The target is a cyclic diguanosine monophosphate-binding protein from Motilimonas.

Target sequence: MSESERRKFSRILYQATAHLVAGEQHWSTNLLDLSLKGALVETPTDWPSEAPSSLQLQFKLGDSDIELNLAVAMCHQHKDHLGLKNISTDIETASHLKRLVQLNIGDESLLNREIDELTHHNQS

Starting binder sequence: SLEAKITIVLNIIARVYIKKHEQHEDPFIRLGEIEVTDQDIRDAIRDLGLSPNASDKFINMLKRIMKVLTSPENEMEFMVFLMLKANQ

Folding the sequences together gives this model.
């Protein structure tokens, strides 16, 4: 077994229920992982031999009501998982991340001073 | 404004992780497994065209926030944000 395959098997799964959609066709799956260029999901049990090349990948963030939708294309198909290439992300996710940043700043006066210094005209 | 400053913080952190992730041999490395140094953060600040005058306290604040964003609870959402930023 290759080192790459060993790392795959040792990964912590996201454990997120996900859905693949192609027109009126729908499949349930699990999101295994994400990368900058795409996603890895379990192959649905009812996955067809003539697989759609273009899909929507849908999943929720943990316990939240936030639902994410990615336009993806199938890159490779394995017995147990599908590699999906990201084409576009059609949801704005930044508001919750900004709140997480805000809640963890701790010292707002430090933030204000440091950002003012970072965005000032380049000078010593 | 506060939102603008938070956006700058998020953009610095995003730049760190995009760069480190792109350099990594495993495209599915978990964000929490990526080692981030002070220099990585200072490099990201420079890459964004910002002044190089960040204090150690600011760097440590960013590291604390990075720990939250890359935790198991938040990593999926943060990765989607990185995917959006990298595809721009």
């Amino acid at each position: 077994m290759s080192e790459s395959e060993r790392r795959k098997f040792s990964r912590i799964l996201y454990q997120a229920t996900a859905h693949l959609v192609a027109g009126e066709q729908h499949w349930s799956t699990n999101l295994l992982d994400l990368s900058l260029k795409g996603a890895l999901v379990e192959t649905p049990t009812d996955w067809p031999s003539e697989a759609p090349s273009s899909l929507q990948l849908q999943f929720k963030l943990g316990d939240s009501d936030i639902e994410l939708n990615l336009a993806v294309a199938m890159c490779h198909q394995h017995k147990d998982h599908l590699g999906l290439k990201n084409i576009s992300t059609d949801i704005e996710t930044a508001s919750h991340l900004k709140r997480l940043v805000q809640l963890n700043i701790g010292d707002e006066s430090l933030l204000n001073r440091e950002i003012d210094e970072l965005t000032h005209h380049n000078q010593s | 404004s506060l939102e603008a400053k938070i956006t700058i913080v998020l953009n610095i952190i995003a730049r760190v992780y995009i760069k480190k992730h792109e350099q990594h041999e495993d495209p599915f490395i978990r964000l929490g497994e990526i080692e981030v140094t002070d220099q990585d953060i200072r490099d990201a600040i420079r890459d964004l065209g910002l002044s190089p005058n960040a204090s150690d306290k600011f760097i440590n604040m960013l590291k604390r926030i990075m720990k939250v964003l890359t935790s198991p609870e938040n990593e999926m959402e943060f990765m989607v944000f990185l995917m959006l930023k990298a595809n721009q």

All structures and outcomes here are computed predictions, and none has been confirmed by experiment.

## Round 1

What do L2T and E77D do to the starting binder? Its L2 only grazes the target, while E77 lies against the target's L61, H96 and L97 and hydrogen-bonds to H96.

The pair is predicted to be harmful and is dropped. T2 makes no lasting contact, and D77 keeps the hydrogen bond but loses L97. The shorter side chain may cover this largely nonpolar patch less well, though either substitution could be responsible.

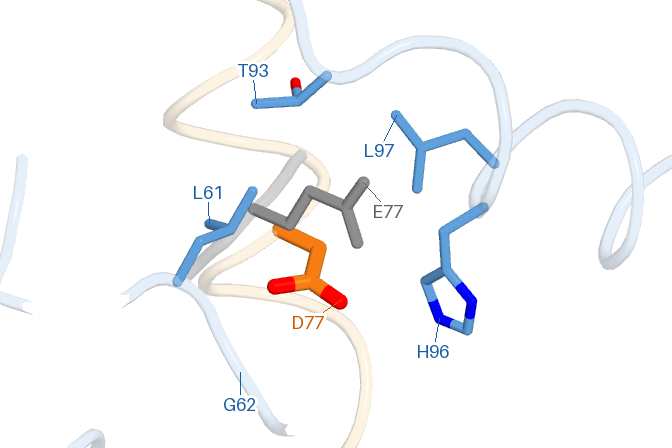
E77D near target L61, H96 and L97, with the old side chain gray, the new one orange and target residues blue. Each close-up shows one of several predicted models, with close polar atoms joined by dashes; the text follows the consensus of the predictions, so the two can differ.

## Round 2

The binder's L84 sits at the fringe of the target's T89 and E92. How does L84E fare?

It is predicted to bind more tightly and becomes the working design. E84 settles against T89, probably because a polar side chain suits this polar edge better than leucine does.

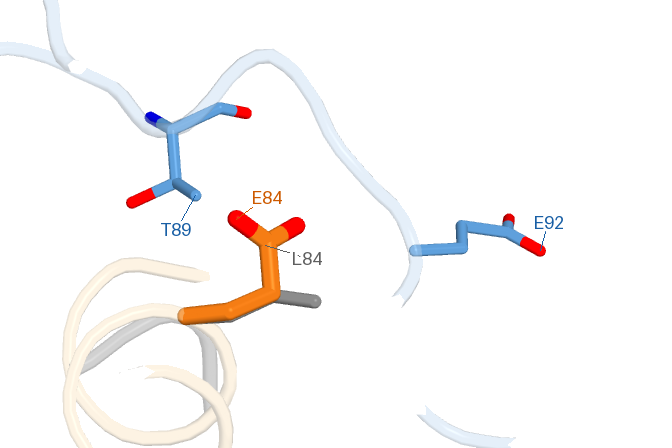
L84E with target T89 and E92.

## Round 3

What follows from E77L and N87K? The binder's E77 hydrogen-bonds to target H96 between L61 and L97, and its N87 just brushes target N86 and I87.

Together they are predicted to be helpful, and both join the working design. L77 gives up the hydrogen bond but contacts target L61, T93, H96 and L97, while K87 hydrogen-bonds to the backbone of target I87. A better nonpolar fit and lysine's longer reach may both contribute.

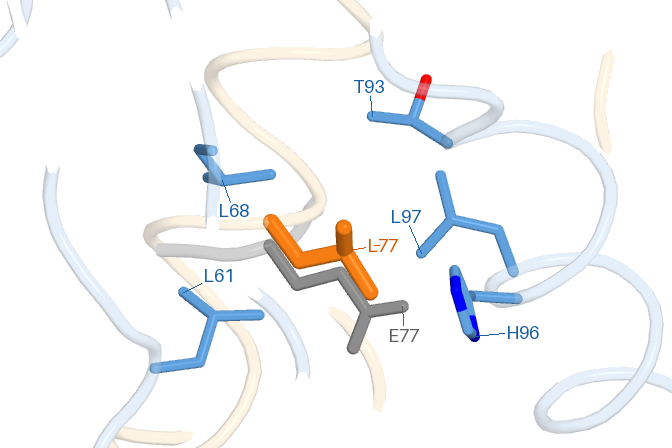
E77L among target L61, T93, H96 and L97.

## Round 4

The binder's I45 hardly meets target L118, whereas M76 rests on target A16, L34, F59 and L61. Do I45L and M76P make a difference?

They are predicted to be harmless but bring no gain, so neither is kept. L45 now leans on L118, and P76 contacts target Y14 and L61. Methionine's deeper reach appears dispensable, unless the two changes offset each other.

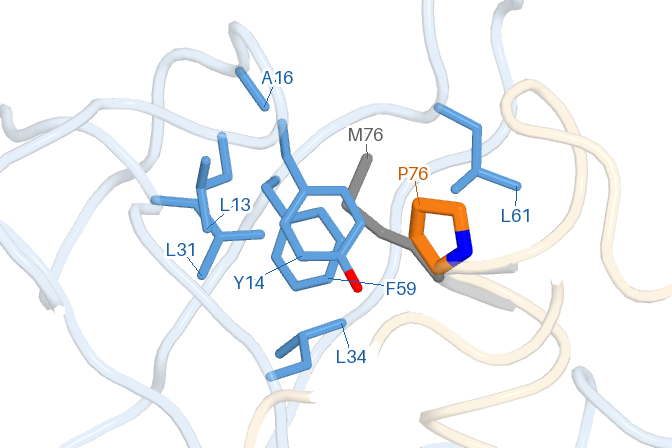
M76P near target Y14, A16, L34, F59 and L61.

## Round 5

How does the binder respond to E3D, H21L, R30S and K87N? E3 forms a salt bridge with target K98, H21 touches target L36, R30 lies on target Y14, and K87 bonds to the target's I87 backbone.

This variant is predicted to bind more weakly and is set aside. D3 and L21 preserve their contacts, but S30 has no steady partner and N87 loses the backbone bond. Shortening the two long, basic side chains is a plausible cause, although neither change is isolated.

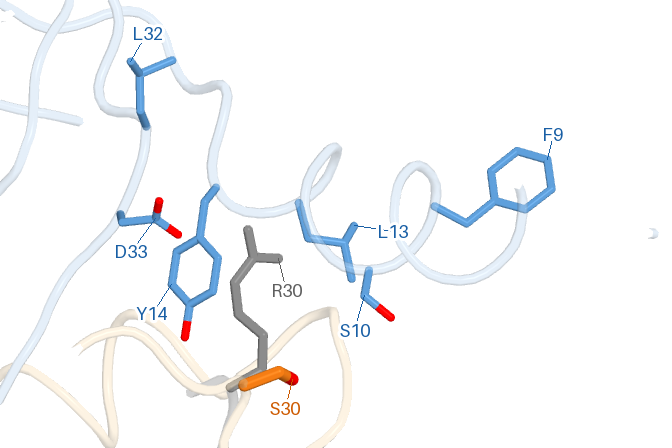
R30S near target Y14 and D33.

## Round 6

The binder's E75 has no steady target contact in the working design. Does E75K matter?

It is predicted to be very harmful and is discarded. K75 finds no partner either, while the binder's F28 slips off target L34 and S35. Reversing the charge may disturb the neighbouring binder loop, but the direct contacts do not explain so large an effect.

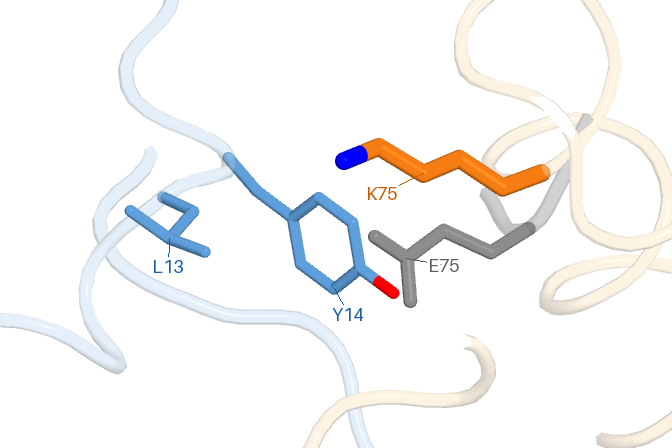
E75K near target L13 and Y14.

## Round 7

What happens with F28L and M83L? The binder's F28 covers target D33, L34, S35 and L40, and M83 nestles among target L34, S35, L36, G38, L70 and N86.

The variant is predicted to bind far more weakly, so the working design stands. L28 leaves its patch for target K8, and L83 retains only L34, L36 and N86. Leucine seems to supply neither the ring's broad face nor methionine's flexible reach, though the cost cannot be divided between them.

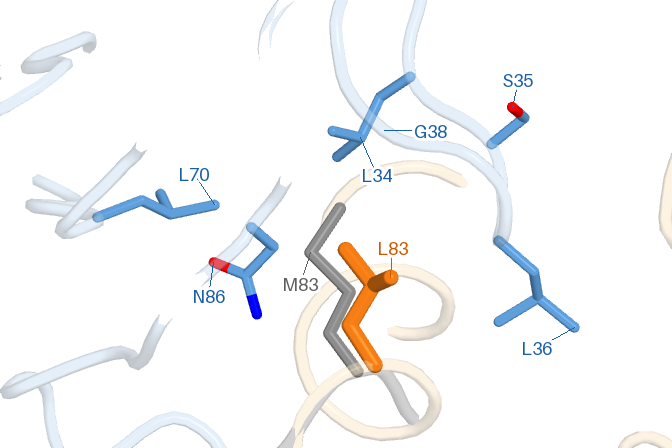
M83L among target L34, S35, L36, G38, L70 and N86.

## Round 8

What does M76P do alone, replacing the binder methionine that rests on target A16, L34, F59 and L61?

It is predicted to be neutral and is not adopted here. P76 again contacts target Y14 and L61. Proline is often tolerated near the start of a helix, where this residue sits, which may explain why the swap costs nothing evident.

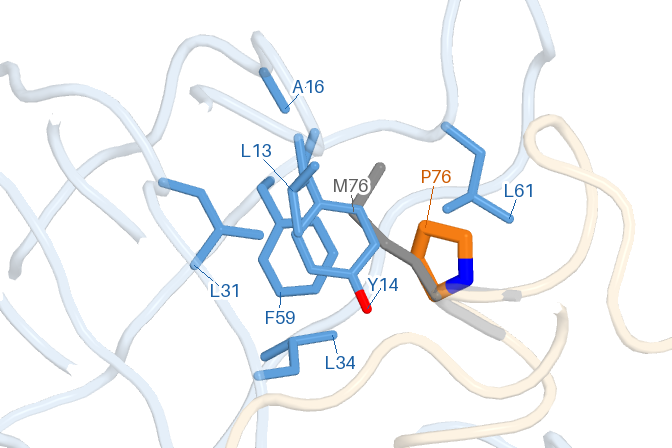
M76P beside target Y14, A16, L34, F59 and L61.

## Round 9

The binder's F78 presses on target L97. What is the effect of F78L?

The substitution is predicted to be harmless, with no advantage, and F78 stays. L78 still meets L97, suggesting that this contact needs nonpolar surface but no aromatic ring.

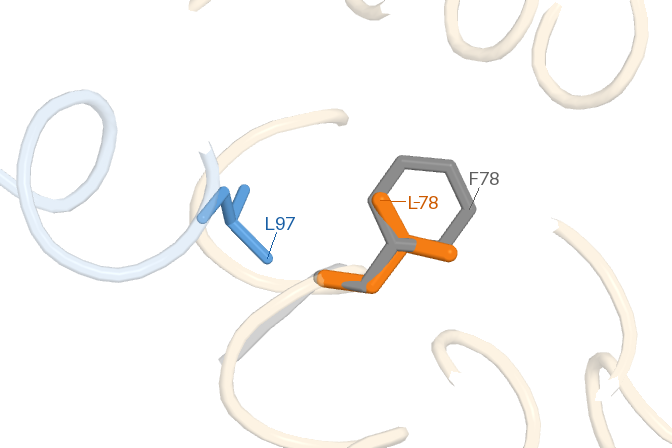
F78L against target L97.

## Round 10

How do V80M and F81Q turn out? The binder's V80 fits against target L68, T89 and T93, and F81 lies on target A94 and L97.

Binding is predicted to be weaker, and neither is retained. M80 reaches target F59 and L70 but loses T89. Q81 keeps both contacts and adds hydrogen bonds to target T93 and the A94 backbone. Those bonds may not repay the loss of a hydrophobic ring, or methionine may crowd the site.

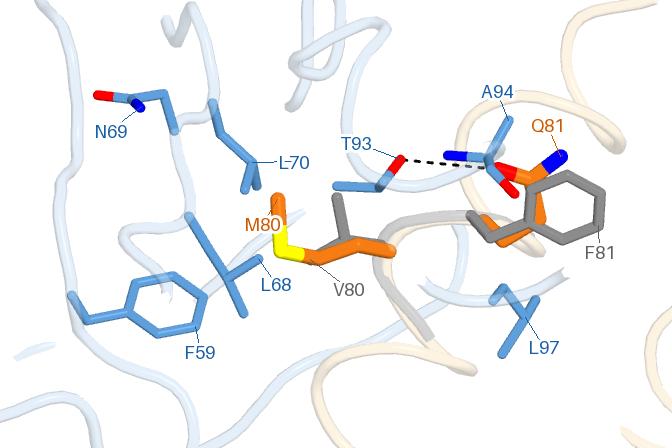
V80M and F81Q near target F59, L68, L70, T93, A94 and L97.

## Round 11

The binder's R30 contacts target Y14, L50 target L118 and F78 target L97, while L82 skims target L36. What comes of R30G, L50I, F78V and L82Y?

The set is predicted to be strongly harmful and is rejected. G30 loses its hold on the target, while the other three keep much the same contacts. Removing arginine and loosening the loop with glycine could be the cause, but the other substitutions may also upset the binder's own packing.

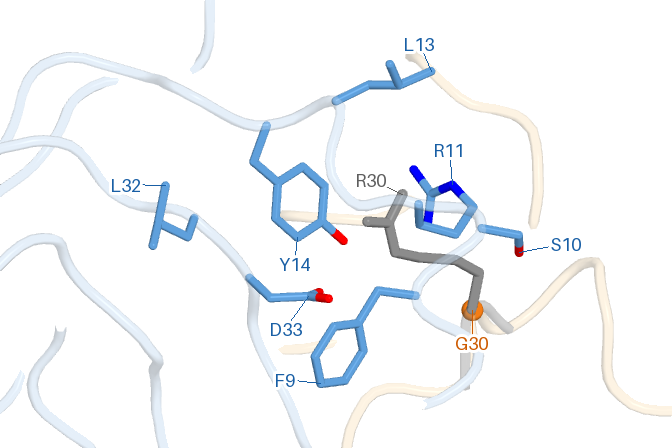
R30G near target R11, Y14 and D33.

## Round 12

What about I6H, E22F, I45W and I65L? The binder's I6 sits against target K98, V101, Q102 and I105, and I65 against target V101, N104 and I105. Its E22 touches target L36, and I45 grazes target L118.

This combination is predicted to bind more weakly and goes no further. H6 gains a hydrogen bond to target E108 but loses K98 and I105, and the binder's T7 also lets go of K98. F22 and L65 keep their partners, and W45 rests on L118. A polar ring may fit poorly at position 6, though it is not tested alone.

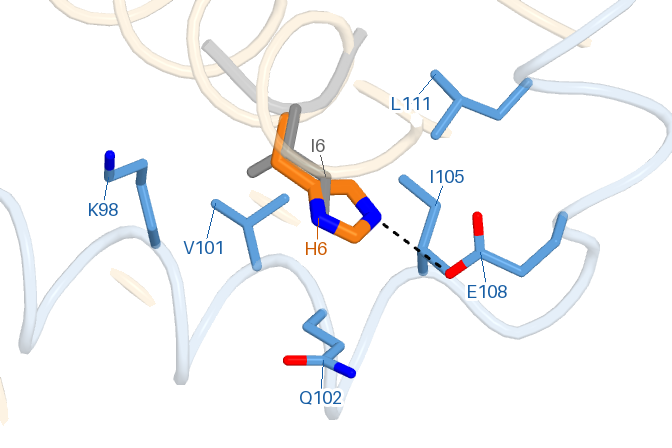
I6H near target K98, V101, Q102, I105 and E108.

## Round 13

The binder's I18 touches target L36, S55 hydrogen-bonds to target E114, E75 has no steady partner, and L82 skims L36. How do I18L, S55A, E75D and L82G fare?

They are predicted to be very harmful, and the working design is unchanged. A55 loses the hydrogen bonds, L18 keeps its contact, D75 grazes target Y14, and G82 remains marginal. The missing serine hydroxyl, a helix weakened by glycine and another change at position 75 are all possible causes.

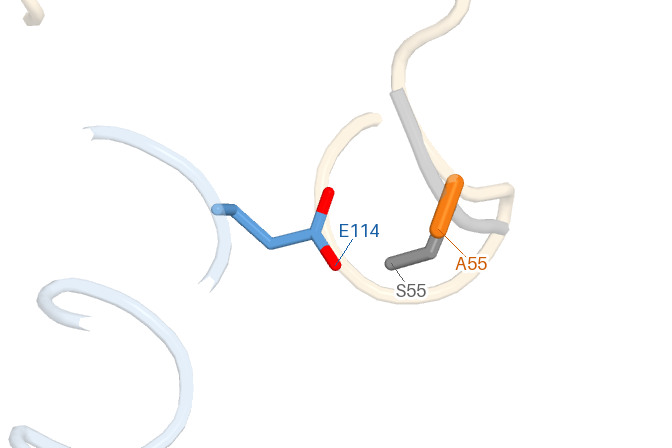
S55A beside target E114.

## Round 14

What results from T7D, M61F, M76P and F81Y? The binder's T7 hydrogen-bonds to target K98, and M61 lies on target I105 and L111. Its M76 rests on target A16, L34, F59 and L61, and F81 on target A94 and L97.

The new variant is predicted to bind more tightly, and all four enter the working design. D7 forms a salt bridge with K98, F61 and Y81 keep their predecessors' partners, and P76 touches only target Y14. Since M76P alone is neutral, the gain probably involves the new charge pair or the aromatic substitutions.

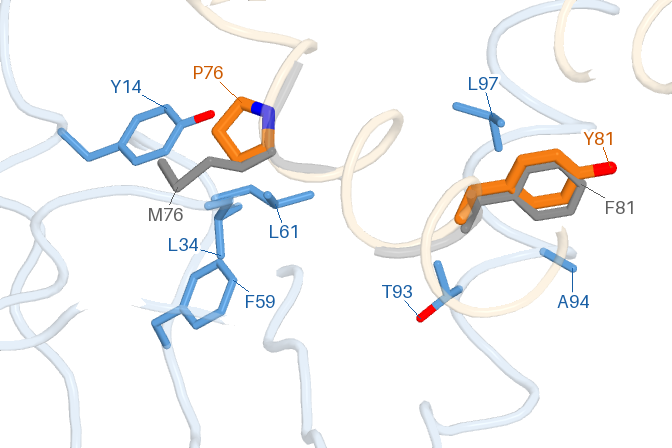
M76P and F81Y near target Y14, L61, A94 and L97.

## Round 15

The binder's E3 pairs with target K98, H21 touches target L36, and K87 bonds to the target's I87 backbone. Its R30 now engages target Y14, D33 and the I12 backbone. What do E3W, H21I, R30W and K87Q do?

They are predicted to be harmful and are left out. W3 and I21 keep their partners, though the salt bridge goes, and Q87 bonds to target N86 instead. W30 merely rests on target R11, so the loss of arginine's salt bridge and hydrogen bond is a likely contributor.

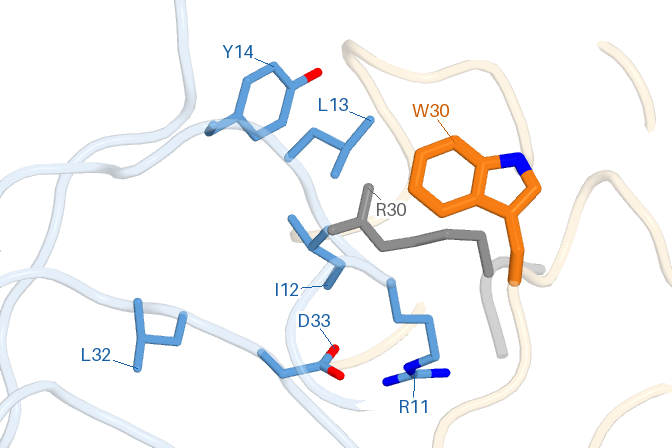
R30W near target R11, I12, Y14 and D33.

## Round 16

What does E3M do to a binder whose E3 forms a salt bridge with target K98?

Predicted binding is essentially unchanged, and E3 remains. M3 lies along K98 without pairing charges. That salt bridge seems dispensable, perhaps because the binder's D7 already pairs with the same lysine.

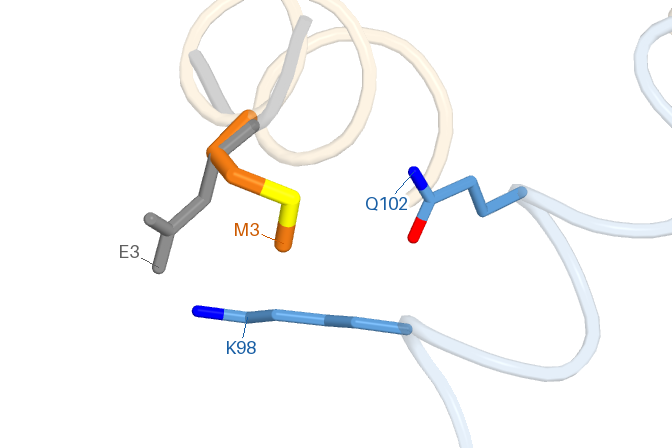
E3M near target K98 and Q102.

## The final design

The best design comes from round 14 and carries T7D, M61F, M76P, E77L, F81Y, L84E and N87K. It has a confidently modelled interface and is predicted to bind far more tightly than the start.

Final binder sequence: SLEAKIDIVLNIIARVYIKKHEQHEDPFIRLGEIEVTDQDIRDAIRDLGLSPNASDKFINFLKRIMKVLTSPENEPLFMVYLMEKAKQ

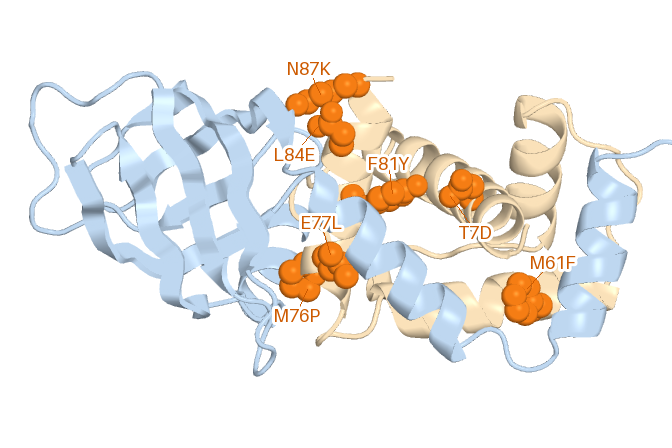
The final complex, with the target pale blue, the binder pale orange and side chains that differ from the start as orange spheres.

## What the target wants

The predictions favor nonpolar cover for the target's helical face from T93 to L118. The binder supplies it through I6, L10, F58, F61, I65 and L69, with leucine at 77, compact valine at 80 and an aromatic ring at 81. Around the target's L34, they favor keeping the binder's F28 and M83. Binder positions 3, 76 and 78 appear more tolerant.

At the edges, the favored designs use polar binder side chains: D7 for target K98, R30 for Y14 and D33, S55 for E114, E84 for T89, and K87 for the I87 backbone. Of these, only E84 is tested alone.

The predictions argue most clearly against lysine at binder position 75, where glutamate hydrogen-bonds to target Y14 in the final model. With less certainty, since the substitutions come in groups, they disfavor replacing R30, putting leucine at both 28 and 83, introducing glycine, and trading nonpolar packing at 6 or 81 for extra hydrogen bonds.